# A helical minibinder against a CENP-V/GFA domain

A leucine on one of the target's strands marks this site, offering a hydrophobic surface among charged side chains and loops. The target was a CENP-V/GFA domain-containing protein from Alphaproteobacteria, and the sequence used may cover only one domain of it.

Target sequence: MTLYKGSCHCGAIAVELETETDPAEIDVRECQCSFCRAHGAVSASDSNGLIRYIERKPGSIHRYRFGSKTCDFIICRHCGVYLGATMEDDETPGYSTTQIKHFEDRALFTKQTKHPDYDGEPLEYRLARRRKNWTPIAG

Starting minibinder, 64 residues: QPNLTPAERRYQRYRRWEVRLQLRLRRLVQRRREQGGEGTPELNAQIARAKRLIRIAERLMRSA

Computed backbone of the complex, before any changes:
Amino acid sequence: MTLYKGSCHCGAIAVELETETDPAEIDVRECQCSFCRAHGAVSASDSNGLIRYIERKPGSIHRYRFGSKTCDFIICRHCGVYLGATMEDDETPGYSTTQIKHFEDRALFTKQTKHPDYDGEPLEYRLARRRKNWTPIAG
Amino acid sequence: QPNLTPAERRYQRYRRWEVRLQLRLRRLVQRRREQGGEGTPELNAQIARAKRLIRIAERLMRSA
Repeated sequence: MTLYKGSCHCGAIAVELETETDPAEIDVRECQCSFCRAHGAVSASDSNGLIRYIERKPGSIHRYRFGSKTCDFIICRHCGVYLGATMEDDETPGYSTTQIKHFEDRALFTKQTKHPDYDGEPLEYRLARRRKNWTPIAG
Repeated sequence: QPNLTPAERRYQRYRRWEVRLQLRLRRLVQRRREQGGEGTPELNAQIARAKRLIRIAERLMRSA
């Protein structure tokens, strides 16, 4: 297992991805939704990894929701950096897709970026796709 | 001083175990969902055991 570390700009929120997957083989996506377009967000999902969002300063995580309101977009309340999206789950701690540019080792995430368009995707399929493909959140 | 202390080595061992247990829980829950959500008695027992072992691993990490 290798630990990959990231953070928001001010350091109030740390991100830890623990995985055996080579970063070059981790799927990378630029979602075409209006929020992701506004951020230029390029995100990694590793179903065999484990991710943590750590508040180094309590209360630093701002959770933004829009559209179907099925996930939280994790934004630092202090510096405004968008880190990644999380989806709650009633049986596990949930799932996440996380921006690659906040990682110290961001240059290792070299897999060709996909540009999926999820417009019109039924809600049930969207939730199932996230459960299958997104990175498990640690408890 | 390049190496982990004994306490740090114990912590890293428990952390690796906890990570594997979390990934196992996710796979078991996904399998139950693909089977219609009720699961079998064996699958449900495996899920319950994984949850218990995760709590143990977390406790050991805190005390390492």

All structures and binding effects described here were computed, and none was measured.

In the starting model, binder helix 1 lay across that leucine, L50, running from the target's charged strand residues E16, E18 and R52 to its acidic loop at D89, D90 and E91. Each mutant was made from the best design up to that point, called the reference, and compared with it. Mutated positions always belong to the binder.

## Around the target's C-terminal tail

The first mutation was E to Q at position 58, in helix 2, where the glutamate only grazed the target's terminal residue, G139. This mutant was predicted to bind better and became the reference. Q58 formed a hydrogen bond to the backbone of target G139. An amide can donate a hydrogen bond where a carboxylate cannot, and removing negative charge near the end of the target chain may also have helped.

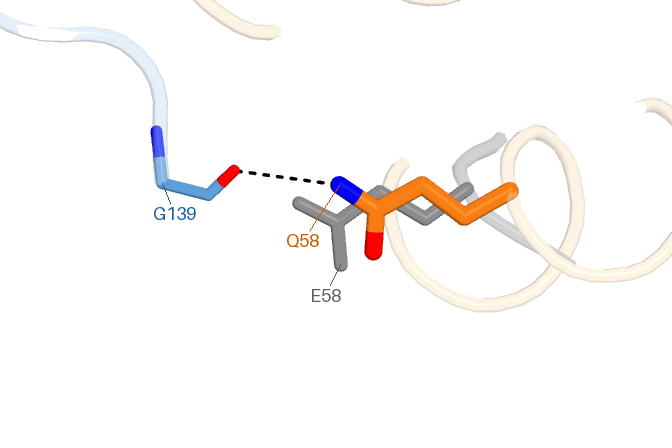
E to Q at position 58 beside target G139, with the old side chain in gray, the new one in orange and the target in blue. Here and below, any dashes link polar atoms that lie close in one sampled model; the text goes by what most predictions agree on, which may be fewer bonds.

Next came R to D at position 26, in helix 1. In the reference, this arginine rested against target T92 and P136 and hydrogen-bonded to the backbone of I137. The mutation was predicted to destabilize the complex severely and was dropped. No reliable pose emerged, but aspartate is probably too short to cover the same surface, and it cannot donate a hydrogen bond to a backbone carbonyl.

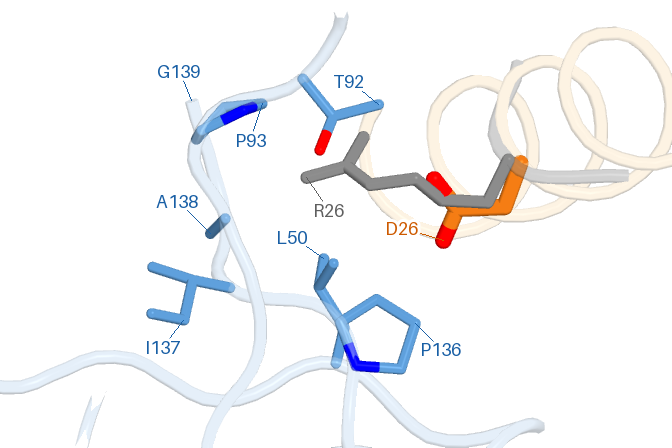
R to D at position 26, overlaid on the reference pose, with target residues including T92, P136 and I137.

Q to N at position 58 shortened the side chain that reached the backbone of target G139. The mutant was expected to be a weaker binder, so Q58 stayed. The model could not place it with confidence. Since asparagine keeps the amide and loses only a methylene, reach was the likely difference.

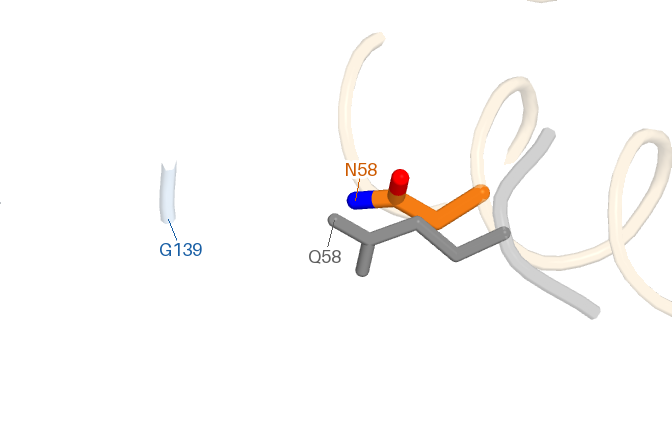
Q to N at position 58, shown with target G139.

## Helix 1 along the strands and the acidic loop

One mutant combined R to W at position 15 with R to Q at position 33, at opposite ends of the helix 1 contact face. Binder R15 formed salt bridges with target E16 and E18, close to the like charge of R52. Binder R33 paired with target D89 and hydrogen-bonded to Y95, near R131. By the model, this mutant was far less likely to bind, and it was set aside without a dependable pose. Losing charge pairing at both ends is a plausible cause, although the effects of the two mutations could not be separated.

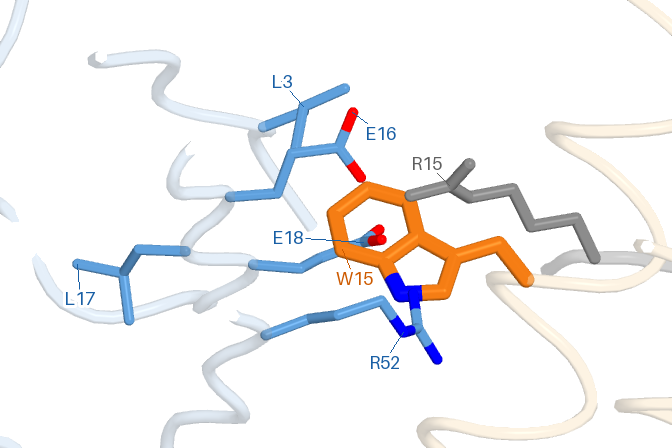
R to W at position 15, with target residues including E16, E18 and R52.

V to N at position 19 came together with V to H at position 29. The first valine lay against target E18 and L50, and the second against target E91 and T92. Predicted binding was much worse, and both valines were kept. The mutant's placement was uncertain. Polar groups may be costly to bury where small hydrophobic side chains had fitted, but either mutation could have been responsible.

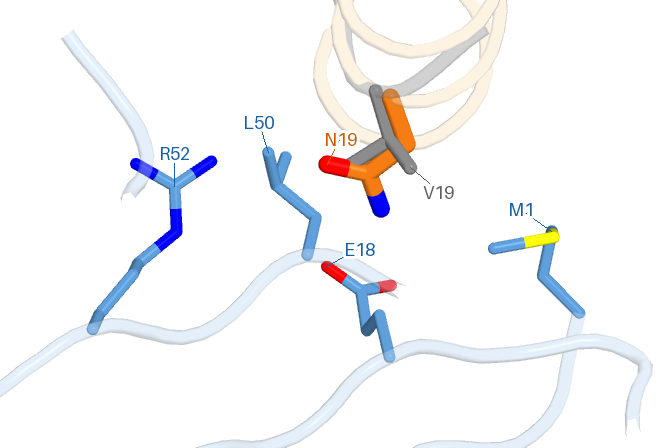
V to N at position 19, superimposed on the reference pose, with target M1, E18, L50 and R52.

Another mutant carried E to L at position 18, R to H at position 32 and R to P at position 33. Binder E18 had paired with target R52, binder R32 with target E91, and binder R33 with target D89 while also bonding to Y95. The combination was predicted to destabilize the complex greatly and was not kept. It gave no trustworthy pose. The mutations removed complementary charges, and proline may also have distorted the helix, so no single cause could be assigned.

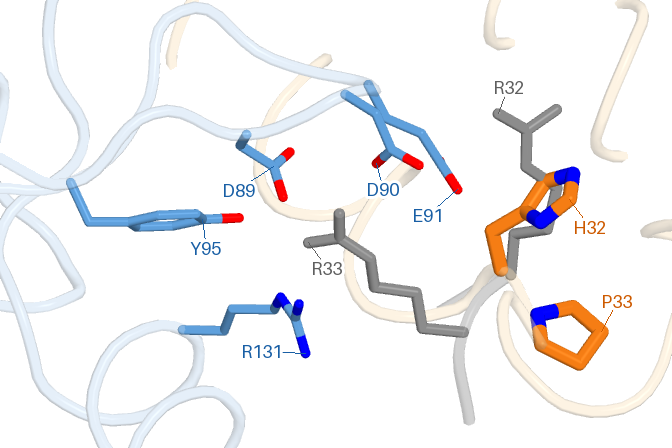
R to P at position 33 and R to H at position 32, overlaid on the reference pose, with target D89, D90, E91, Y95 and R131.

R to S at position 32 changed only the arginine that formed a salt bridge with target E91. A much weaker binder was expected, and the reference stood. The model found no convincing arrangement for the complex. Serine has neither the length nor the charge to replace that bridge, which suggests that pairing with the acidic loop mattered in its own right.

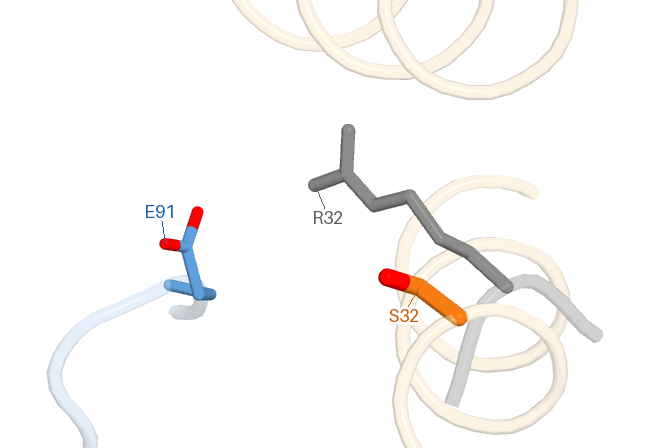
R to S at position 32, shown with target E91.

## The middle of the site, around target L50

E to Y at position 18, V to A at position 19 and R to E at position 26 were made together. The original residues contacted, respectively, target R52, target E18 and L50, and target T92, P136 and I137. The mutant was predicted to bind far worse and was discarded, with no well-defined pose to inspect. The result agreed with the earlier aspartate at position 26, although the lost salt bridge and the smaller side chain at 19 could also have contributed.

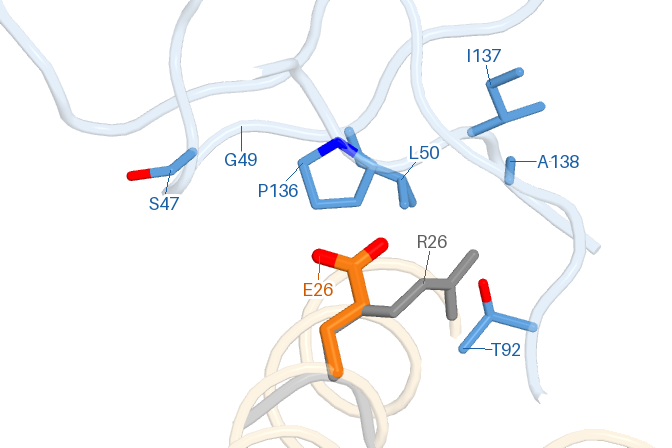
R to E at position 26, placed on the reference pose, with target residues including S47, T92, P136 and I137.

L to G at position 23 removed a helix 1 side chain that sat against target M1 and L50. The model rated binding far less likely, so the leucine remained. The mutant could not be positioned reliably. Glycine gives up hydrophobic contact and tends to loosen a helix, and either effect could explain the loss.

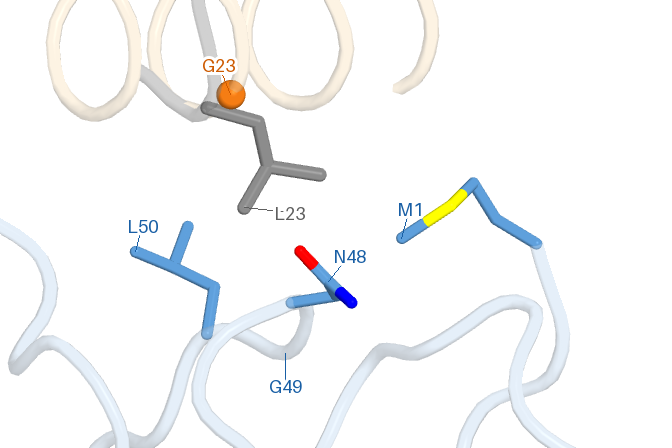
L to G at position 23, overlaid on the reference pose, with target M1, N48, G49 and L50.

Q to R at position 22 replaced a glutamine that touched target L50 and A138 and hydrogen-bonded to the backbone of G139. The mutation was predicted to destabilize the complex strongly and was not carried forward. No clear pose resulted. A positive charge may be poorly suited to this largely nonpolar patch, particularly with target R52 nearby.

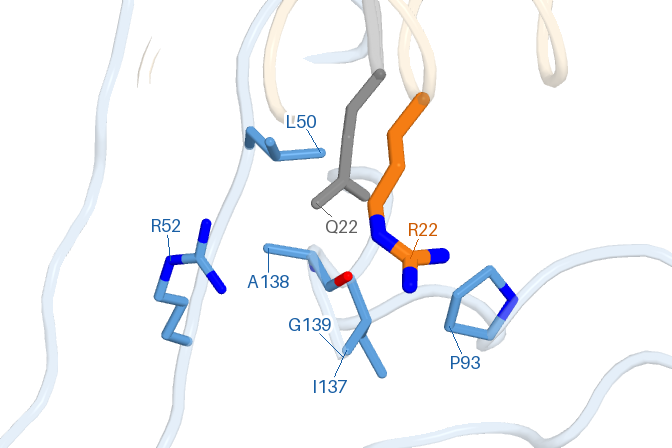
Q to R at position 22, with target residues including L50, R52, A138 and G139.

Q to Y at position 22 replaced the same glutamine, with its contacts to target L50, A138 and G139. This mutant was expected to be a stronger binder and became the reference. Y22 preserved those contacts, including the backbone hydrogen bond, and also reached target P93. Its ring probably covered the nonpolar patch more fully. Elsewhere, binder L25 came against target T92, and binder R26 gained packing and a backbone hydrogen bond at target S47. Binder Q58 lost its bond to target G139, so the predicted gain came with a wider adjustment of the interface.

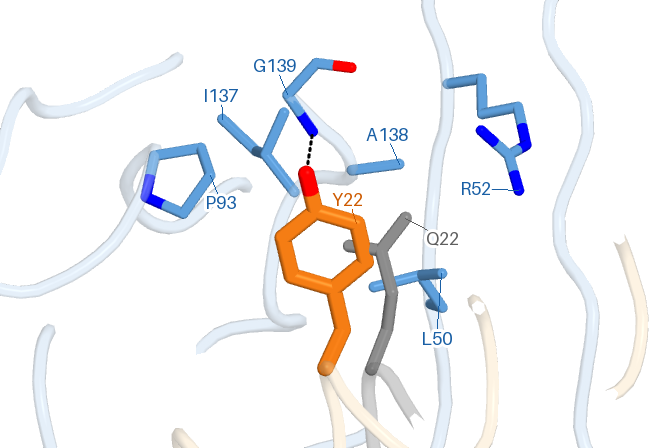
Q to Y at position 22, with target residues including L50, P93, A138 and G139.

Y to W at position 22 enlarged the aromatic side chain that covered target L50, P93 and A138 and bonded to G139. Predicted binding was about the same, and Y22 was retained. Tryptophan covered the same patch and leaned on target G139 without a hydrogen bond, while binder Q58 regained its bond there. An aromatic surface therefore seemed more important than the tyrosine hydroxyl, though Q58 may have compensated.

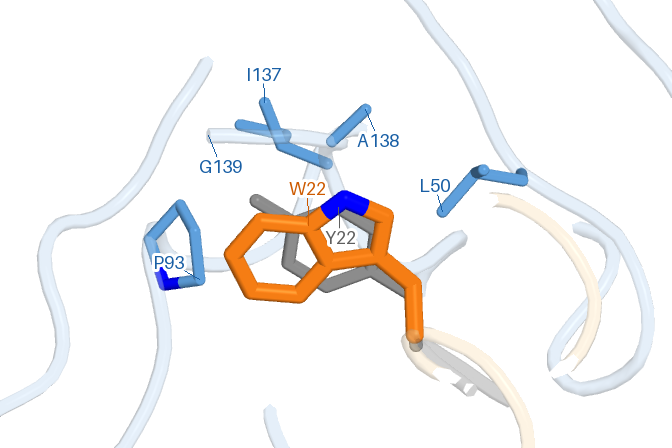
Y to W at position 22, with target L50, P93, I137, A138 and G139.

## The rim and the target's loop backbones

R to A at position 16 trimmed a helix 1 residue that had no persistent contact with the target. The predicted stability of the complex was essentially unchanged, and the reference stayed as it was. Alanine made no lasting contact either, consistent with a position that contributed little in this pose.

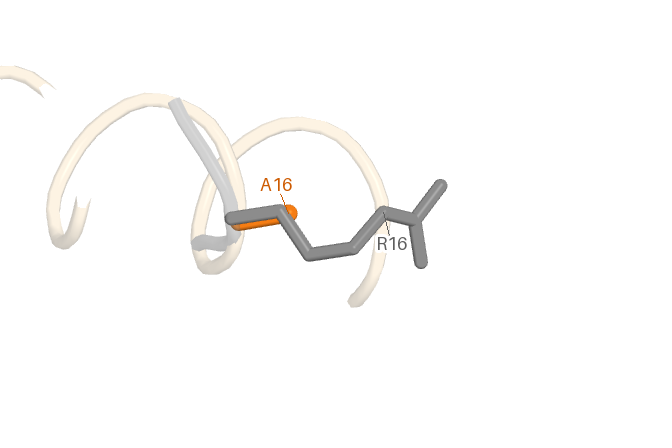
R to A at position 16, with no target residue near enough to be drawn.

R to A at position 16 then appeared alongside L to V at position 23 and Q to N at position 30. In the reference, binder R16 was still free of steady contact, L23 now lay against target N48 and G49, and Q30 only brushed target R131 and K132. The mutant was predicted to bind better, and all three mutations entered the reference.

Binder N30 packed against target R131 and hydrogen-bonded to its backbone, while V23 kept the contact with target N48. Binder A16, V19 and R20 all met target M1, and binder R15 added packing on target E18. Smaller side chains may have let the helix settle closer. Because the alanine alone had been neutral, at least one of the other mutations was probably needed, but neither was tested separately.

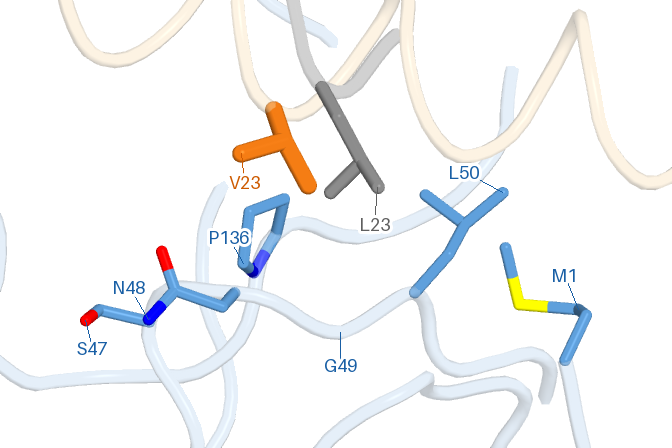
L to V at position 23, with target residues including M1, N48, G49 and L50.

R to K at position 26 was paired with K to R at position 51. By this stage, binder R26 hydrogen-bonded to the backbones of target S47, R131, K132 and W134 and lay against S47, Y95, K132 and P136. Binder K51, in helix 2, formed a salt bridge with target E91. Together the mutations were predicted to stabilize the complex, and both were carried forward.

Binder K26 kept the backbone bonds to target S47, K132 and W134 and the packing on Y95 and P136. Binder R51 kept the salt bridge and added a hydrogen bond to the backbone of target E91. A pocket of backbone carbonyls would suit either lysine or arginine at position 26, and would fit the poor predictions for aspartate and glutamate. Which mutation supplied the gain remained unresolved.

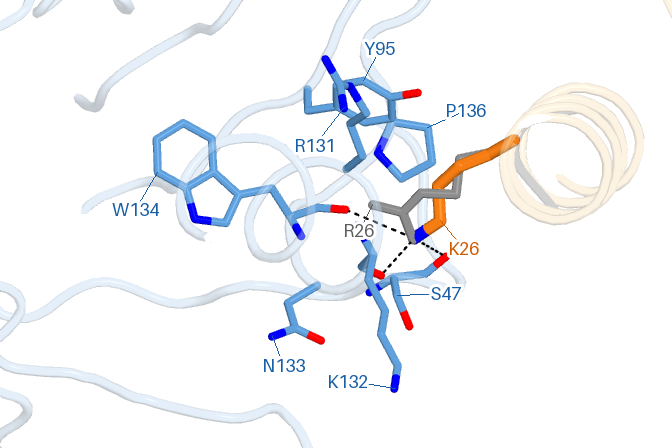
R to K at position 26, with target residues including S47, Y95, K132, W134 and P136.

E to A at position 42 removed a charge from helix 2, at a residue with no sustained target contact. The mutant was expected to bind about as well as the reference and was not adopted. The alanine also stayed clear of the target, which probably explains the lack of effect.

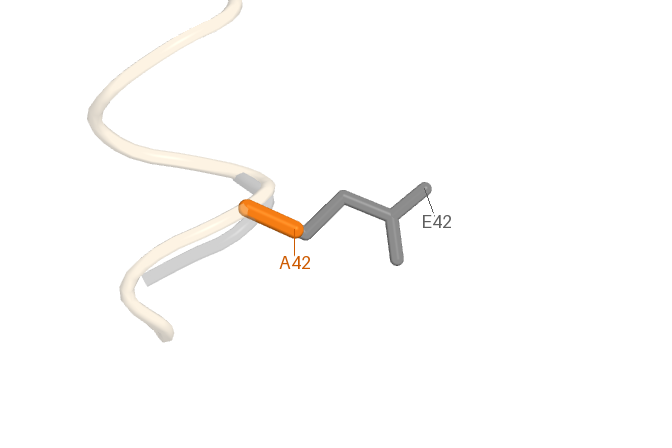
E to A at position 42, with no target residue close enough to appear.

## The whole interface

The best design overall was the reference carrying K26 and R51: QPNLTPAERRYQRYRAWEVRLYVRLKRLVNRRREQGGEGTPELNAQIARARRLIRIAQRLMRSA

It differed from the start at A16, Y22, V23, K26, N30, R51 and Q58. It was predicted to bind far better than the starting design, and its interface was modelled with confidence.

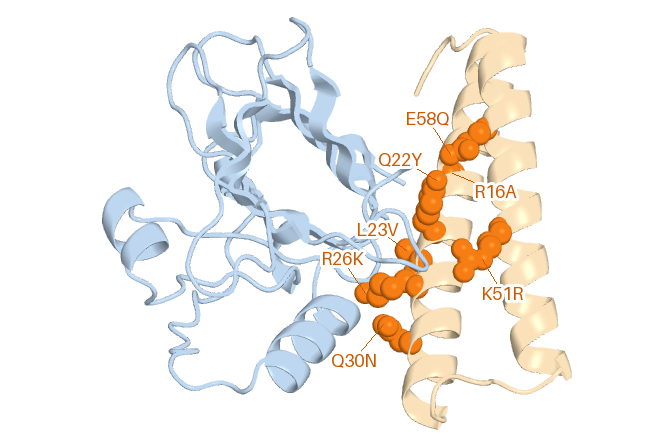
The whole final complex, with the target in pale blue, the binder in pale orange and the side chains that differ from the start as orange spheres.

The predictions favored a helix with a hydrophobic middle and charged ends. In the middle, they preferred tyrosine or tryptophan at binder position 22, over target L50, P93 and A138. Aliphatic residues at binder positions 19, 23, 25 and 29 supplied further packing. Position 26 called for a long, positively charged hydrogen-bond donor that could reach the backbones of target S47, K132 and W134, and asparagine at 30 suited the backbone of target R131.

At the strand end, the favored design set binder R15 against target E16 and E18, binder E18 against target R52, and binder R20 against target E20. At the acidic loop, it placed binder R32, R33 and R51 against target D89 to E91. Of these charged positions, only 32 was tested alone. Glutamine was preferred at binder position 58, although its contact did not persist in the final model, and positions 16 and 42 tolerated alanine.

Single mutations argued against aspartate at 26, arginine at 22, glycine at 23, serine at 32 and asparagine at 58. With less certainty, the predictions for combined mutations also discouraged polar replacements for the valines at 19 and 29, proline within helix 1, and removal of the charges at 15, 18 and 33.